# Minibinder mutations against a four helix bundle protein

The target was a four helix bundle protein from Tenacibaculum sp. MAR_2009_124.

Target sequence: MKVKIKFSVEQIVAINKLLNELYTLSFNNYNTMQKVQISIGVKLSDTFEKKKRGLYKKLDLLNANEKKSMEFLYHEAWALKELLINEIGILDNAFHKIQAQNAIDLLDEKIPSYE

Starting binder sequence: MERLKQYYRGYAFFRRRYLRTGDPQLAKDLRDIAKLSMEQILASGDPEETYREFMDYVRENAGRDNSMVEALEELYRQQ

In silico complex, binder last:
Amino acid sequence: MKVKIKFSVEQIVAINKLLNELYTLSFNNYNTMQKVQISIGVKLSDTFEKKKRGLYKKLDLLNANEKKSMEFLYHEAWALKELLINEIGILDNAFHKIQAQNAIDLLDEKIPSYE
Amino acid sequence: MERLKQYYRGYAFFRRRYLRTGDPQLAKDLRDIAKLSMEQILASGDPEETYREFMDYVRENAGRDNSMVEALEELYRQQ
């Protein structure tokens, strides 16, 4: 099952920043479900990094208002949502936190909460 | 106005967490979001109208939580 989500460039950047910090987490502090989510998030970090670099390479932040479509397997979108909710505090400024929060809302629209 | 509604949704999200935990970092985040909102208002083509419109939006959506209204009122007075 696939989930399609349109993120702004600002949201992609904020998500990428959060996912890049997953390497700093102390794995022993997490239960098995959380470890699975983190493992998925590490793989997604590569996806978001590639997406971000592709955006910079072609242009340009002049398209910052344009939404970019991304597809995920259901479990990937689920892991991303849970990671954003649980780790949003890692982000270093309010603007990035707002973009991550807005991305949570978009994911929540596509993935039934607590399912 | 879409950016300002984004900022309100962010504010509401972090406010709920702040009320639950009392985390001082969340208190700072809330102040920073209010400042970002005021900066957006002042950068608009008609700051007074934008301010009134956004305040109405916040009052309509925040229920009994006056915290963002109070923060924005203080910031606007400083202008």

All structures and binding effects here are computed estimates that only experiments could confirm.

## D29H/L36E

D29H/L36E gave a large predicted loss against the starting binder, the first parent sequence, and could not be placed confidently on the target. On binder helix 2, D29 had formed a salt bridge with target K97, while L36 lay against target A94 and F95. Removing the acid and putting a charge on that nonpolar patch could each have been costly.

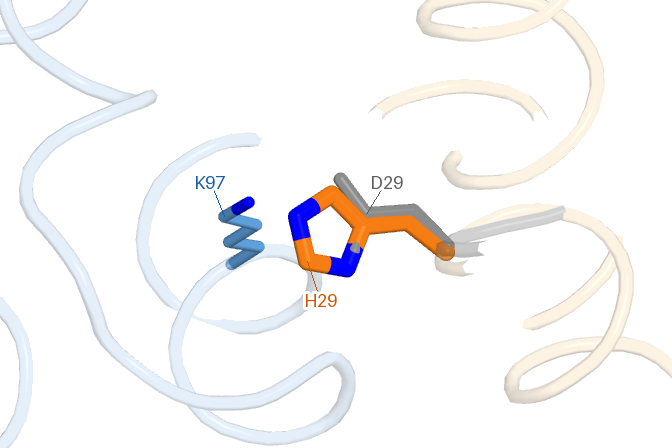
D29H near target K97, overlaid on the parent's pose, with the old side chain gray, the new one orange and target residues blue. The close-ups each come from a single predicted structure, whose polar contacts are dashed; only those that persist from model to model count as bonds in the text.

## R3Y/I33F

R3Y/I33F was predicted to bind much more weakly, with no reliable binding mode. R3, on binder helix 1, had paired with target E10 and rested on target F95; I33, on helix 2, had contacted target I98. Tyrosine cannot form the salt bridge, and phenylalanine may have been too bulky.

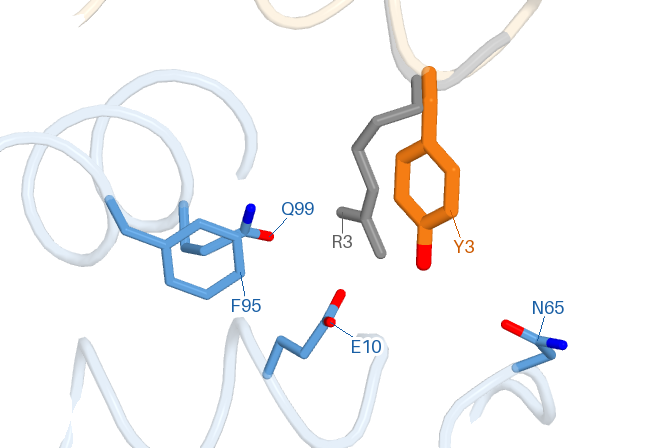
R3Y overlaid on the parent's pose, with target E10, F95 and Q99.

## T21S/Y76R

Predicted affinity was higher with T21S/Y76R, which became the parent sequence. Neither position, on binder helices 1 and 4 respectively, touched the target consistently before or after. The contacts therefore did not explain the gain, and neither mutation could be credited alone.

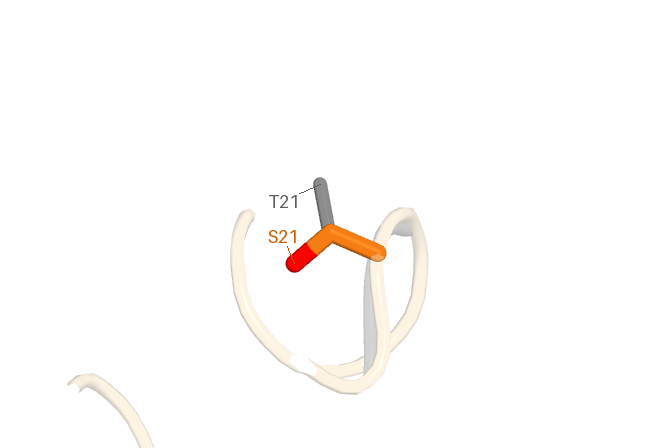
T21S, with no target residue close enough to draw.

## Q6S/R17Y

Q6S/R17Y was predicted to destabilize the complex greatly, leaving its arrangement uncertain. In the parent's helix 1, Q6 lay against target I98 and N102 and hydrogen-bonded to target Q99, while R17 hydrogen-bonded to the backbone of target I85. Serine may have been too short, and tyrosine poorly suited to replace arginine's flexible reach.

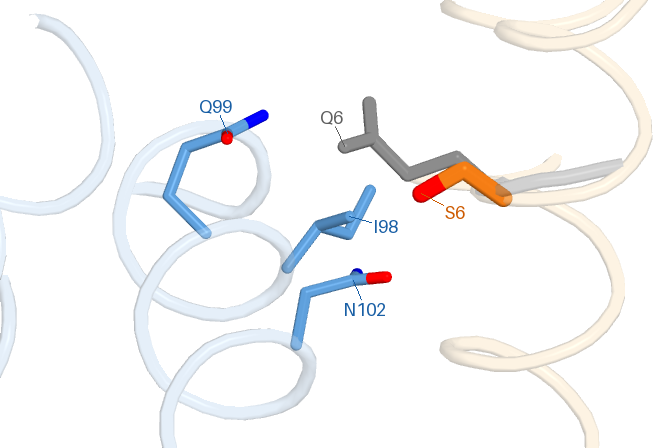
Q6S overlaid on the parent's pose, with target I98, Q99 and N102.

## F13Y/F14D

F13Y/F14D brought a large predicted loss and no dependable model of the complex. On binder helix 1, F13 had covered target I88, Q101 and I104, and F14 had met target I88 and K97. Both mutations added polarity beside I88, with aspartate also removing an entire ring, so hydrophobic packing probably suffered.

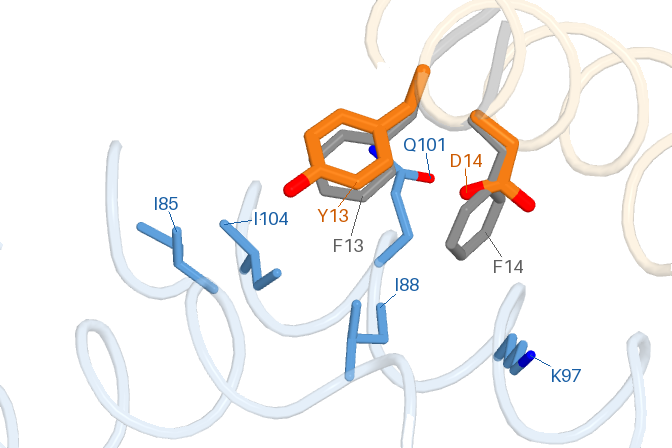
F13Y/F14D overlaid on the parent's pose, with target I88, K97, Q101 and I104.

## R3K/L36G

Predicted affinity was far lower for R3K/L36G, whose position on the target was unresolved. Lysine kept the charge that binder R3 had offered target E10, though with less reach. Glycine removed the side chain covering target A94 and F95 and also tends to weaken helices. Either mutation could have contributed.

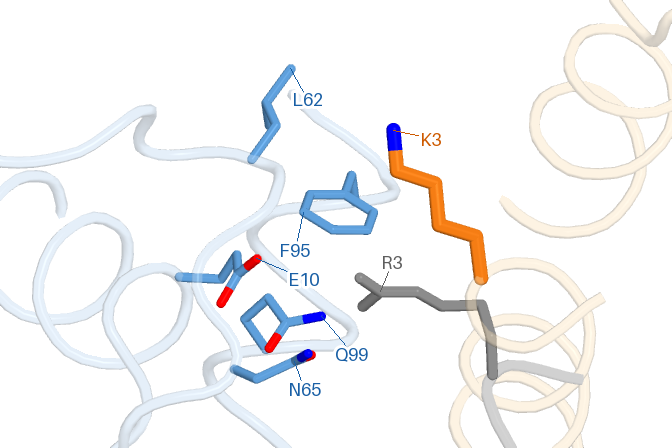
R3K with target E10, F95 and Q99.

## Y8F/Q40E

Y8F/Q40E was predicted to bind more weakly than the parent sequence. It removed a hydroxyl from binder helix 1 and added a negative charge to helix 2. Neither site had a persistent target contact in either design, so the cause was unclear.

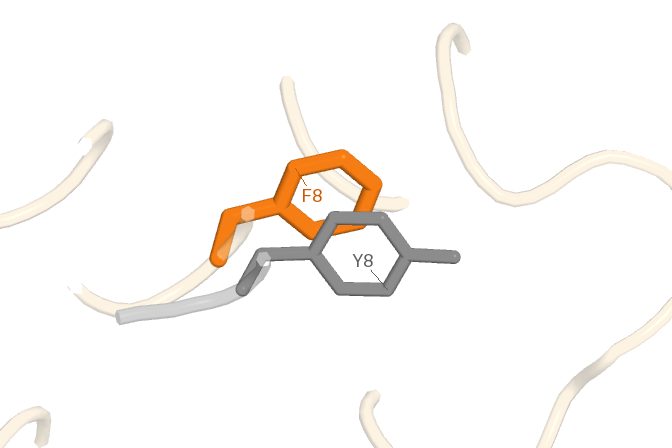
Y8F, with no target residue within drawing range.

## E70R

E70R produced a large predicted loss, and the binder could no longer be placed reliably. E70, on binder helix 4, had made no consistent target contact. Reversing its charge might have disturbed the binder's own fold, but the interface offered no explanation.

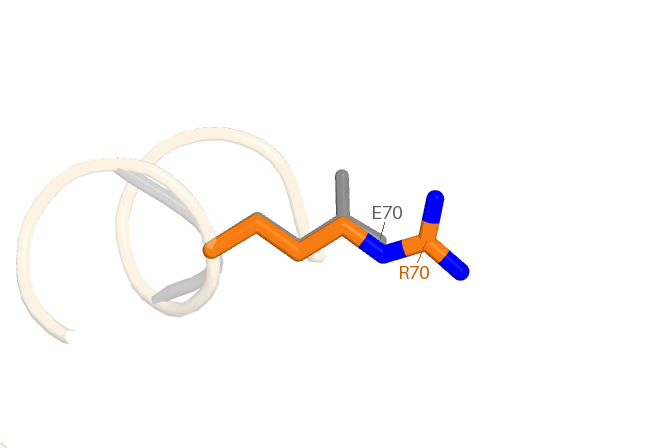
E70R overlaid on the parent's pose, with no target residue near enough to show.

## F13Y/D32S

F13Y/D32S was predicted to destabilize the complex severely, with no trustworthy binding mode. Binder D32, on helix 2, had only grazed target A94, whereas F13 sat against target I88, Q101 and I104. A hydroxyl may have suited that largely nonpolar site poorly, though F13Y was never tested alone.

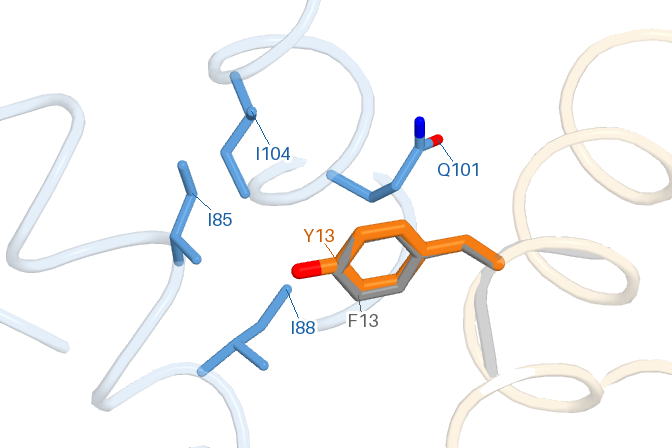
F13Y overlaid on the parent's pose, with target I88, Q101 and I104.

## Q6E/L36I

With Q6E/L36I, predicted affinity was much lower and the docking uncertain. Glutamate preserved the shape of binder Q6 but lost its ability to donate a hydrogen bond, possibly needed at target Q99. Isoleucine branches closer to the backbone than leucine, which may have spoiled the fit against target A94 and F95.

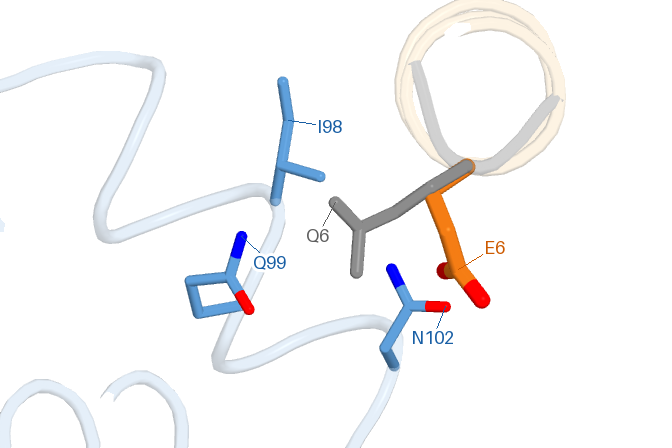
Q6E overlaid on the parent's pose, with target I98, Q99 and N102.

## Q6L/L36Y

Q6L/L36Y was predicted to bind far more weakly, and no convincing complex emerged. Leucine at binder position 6 could not hydrogen-bond to target Q99 as glutamine had. Tyrosine at position 36 may have crowded target A94 and F95, but the two effects could not be separated.

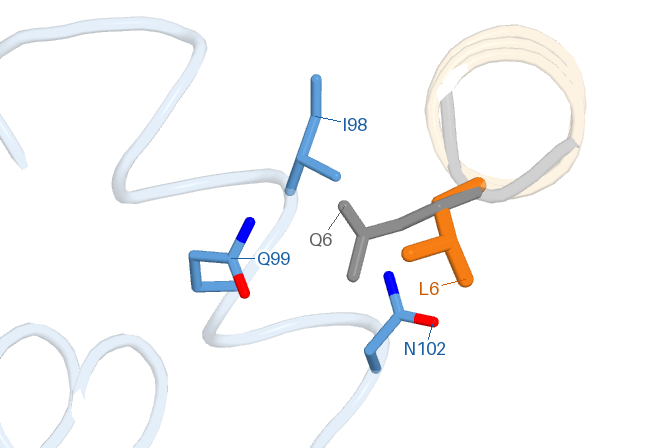
Q6L overlaid on the parent's pose, with target I98, Q99 and N102.

## L36K

L36K alone caused a large predicted loss and left the binding mode undetermined. It put a charged side chain where binder L36 had met target A94 and F95. All five designs that replaced L36 fared badly, consistent with a need for both leucine's hydrophobicity and its shape, although only this one isolated the position.

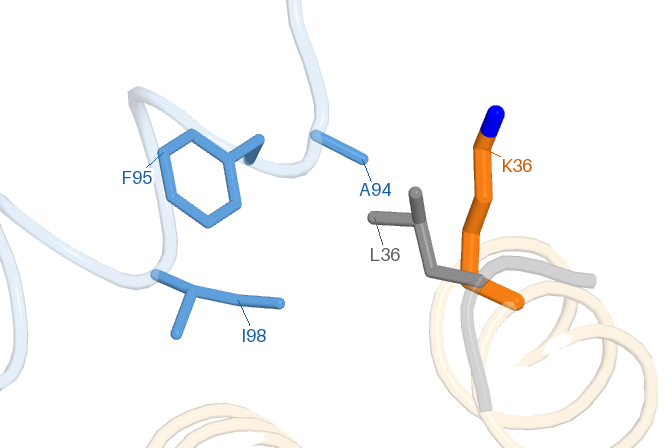
L36K with target A94, F95 and I98.

## F13W

F13W was predicted to bind much more tightly and joined T21S/Y76R in the parent sequence. Binder W13 contacted the same target residues as F13: I88, Q101 and I104. Its larger ring system probably covered them more fully. Tyrosine, in the earlier paired mutations, had added only a polar hydroxyl to the ring.

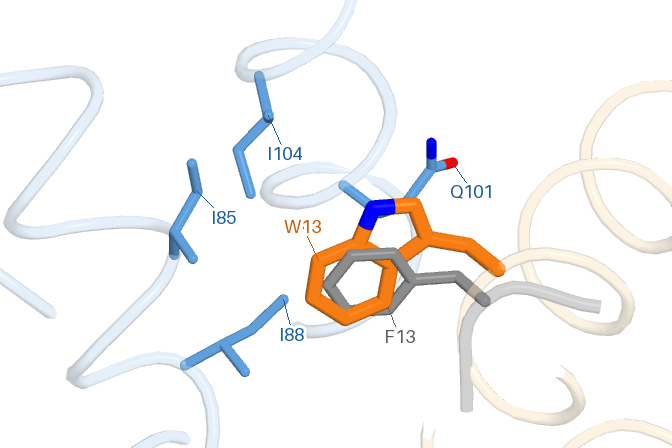
F13W with target I85, I88, Q101 and I104.

## I33Y

Predicted affinity was far lower with I33Y, which lacked a well-defined position on the target. Binder I33 had rested against target I98. Together with the earlier design containing I33F, this suggested that the space suited a compact aliphatic side chain better than a ring.

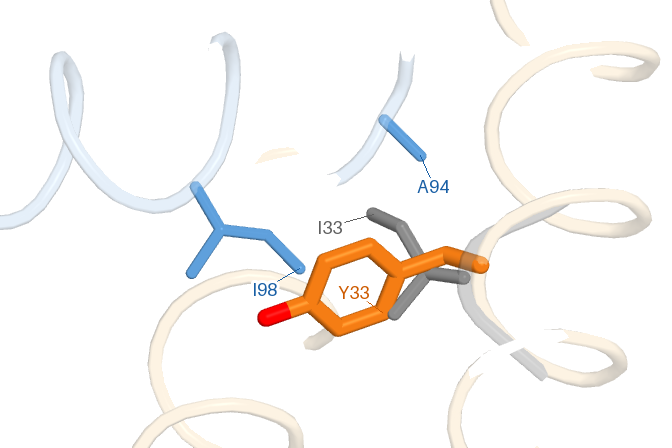
I33Y overlaid on the parent's pose, with target A94 and I98.

## F14V

F14V led to a large predicted loss, with no reliable arrangement of the two chains. Valine kept binder position 14 nonpolar but was probably too small to span target I88 and K97 as phenylalanine had. Hydrophobicity alone appeared insufficient.

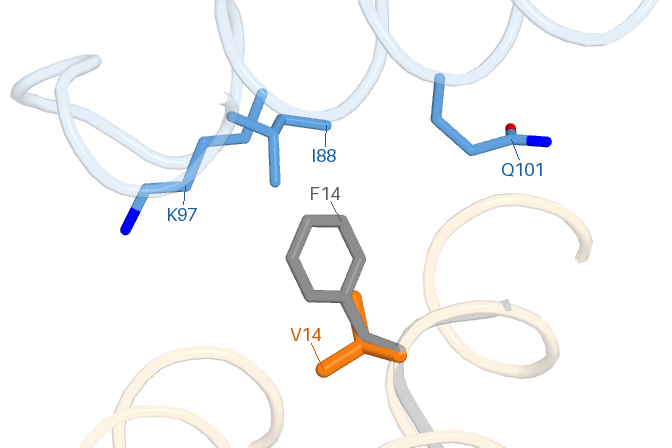
F14V overlaid on the parent's pose, with target I88, K97 and Q101.

## D29E

D29E was predicted to bind more weakly than the parent sequence. Binder E29 retained both the packing and the salt bridge with target K97, so no lost contact explained the result. The longer, more flexible acid may have paired less favorably than aspartate.

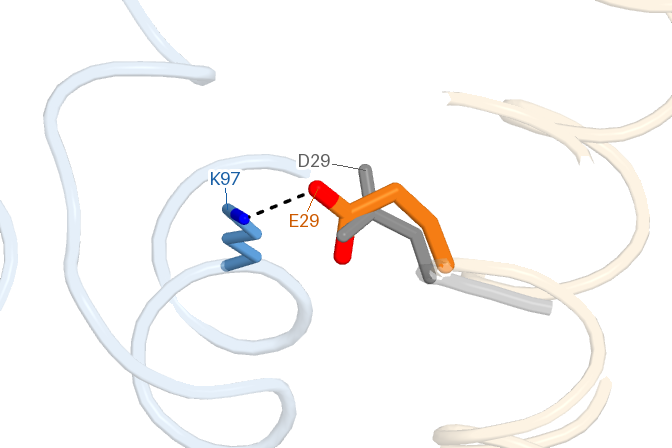
D29E with target K97.

## Q6S/F14E

Q6S/F14E was predicted to destabilize the complex greatly, and its binding mode was unresolved. Serine shortened the binder side chain that had reached target I98, Q99 and N102. Glutamate at position 14 might have attracted target K97, but it gave up the ring against target I88, a likely cost given F14V.

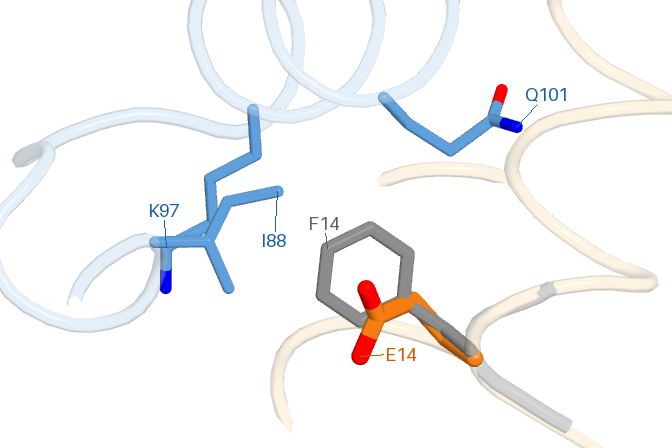
F14E overlaid on the parent's pose, with target I88, K97 and Q101.

## T21S/Y76R/F13W

The best design carried T21S/Y76R/F13W. Its predicted affinity was far higher than the starting binder's, and its interface was modelled with confidence.

Final binder sequence: MERLKQYYRGYAWFRRRYLRSGDPQLAKDLRDIAKLSMEQILASGDPEETYREFMDYVRENAGRDNSMVEALEELRRQQ

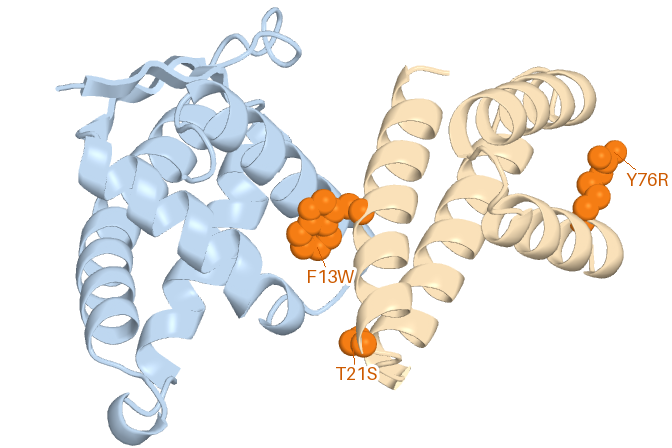
The whole final complex, with the target pale blue, the binder pale orange and side chains that differ from the start as orange spheres.

## What the predictions favored

The predictions favored close hydrophobic packing from binder helices 1 and 2. Helix 1 did best with large aromatics: W13 against target I88, Q101 and I104, and F14 against target I88 and K97. Helix 2 did best with aliphatic side chains: I33 against target I98, and L36 against target A94 and F95. Binder Y7 also contacted target F95 and I98 but was never varied.

Polar partners completed the interface. Aspartate at binder position 29 was preferred to glutamate opposite target K97. Binder R3 formed a salt bridge with target E10, and binder Q6 hydrogen-bonded to target Q99; both were changed only alongside other mutations, so their individual importance remained uncertain.

The predictions argued against shrinking binder position 14, putting a ring at 33, or placing charge on the nonpolar patches met by 14 and 36. Sites without steady target contacts also needed care, as E70R and Y8F/Q40E both lowered predicted affinity.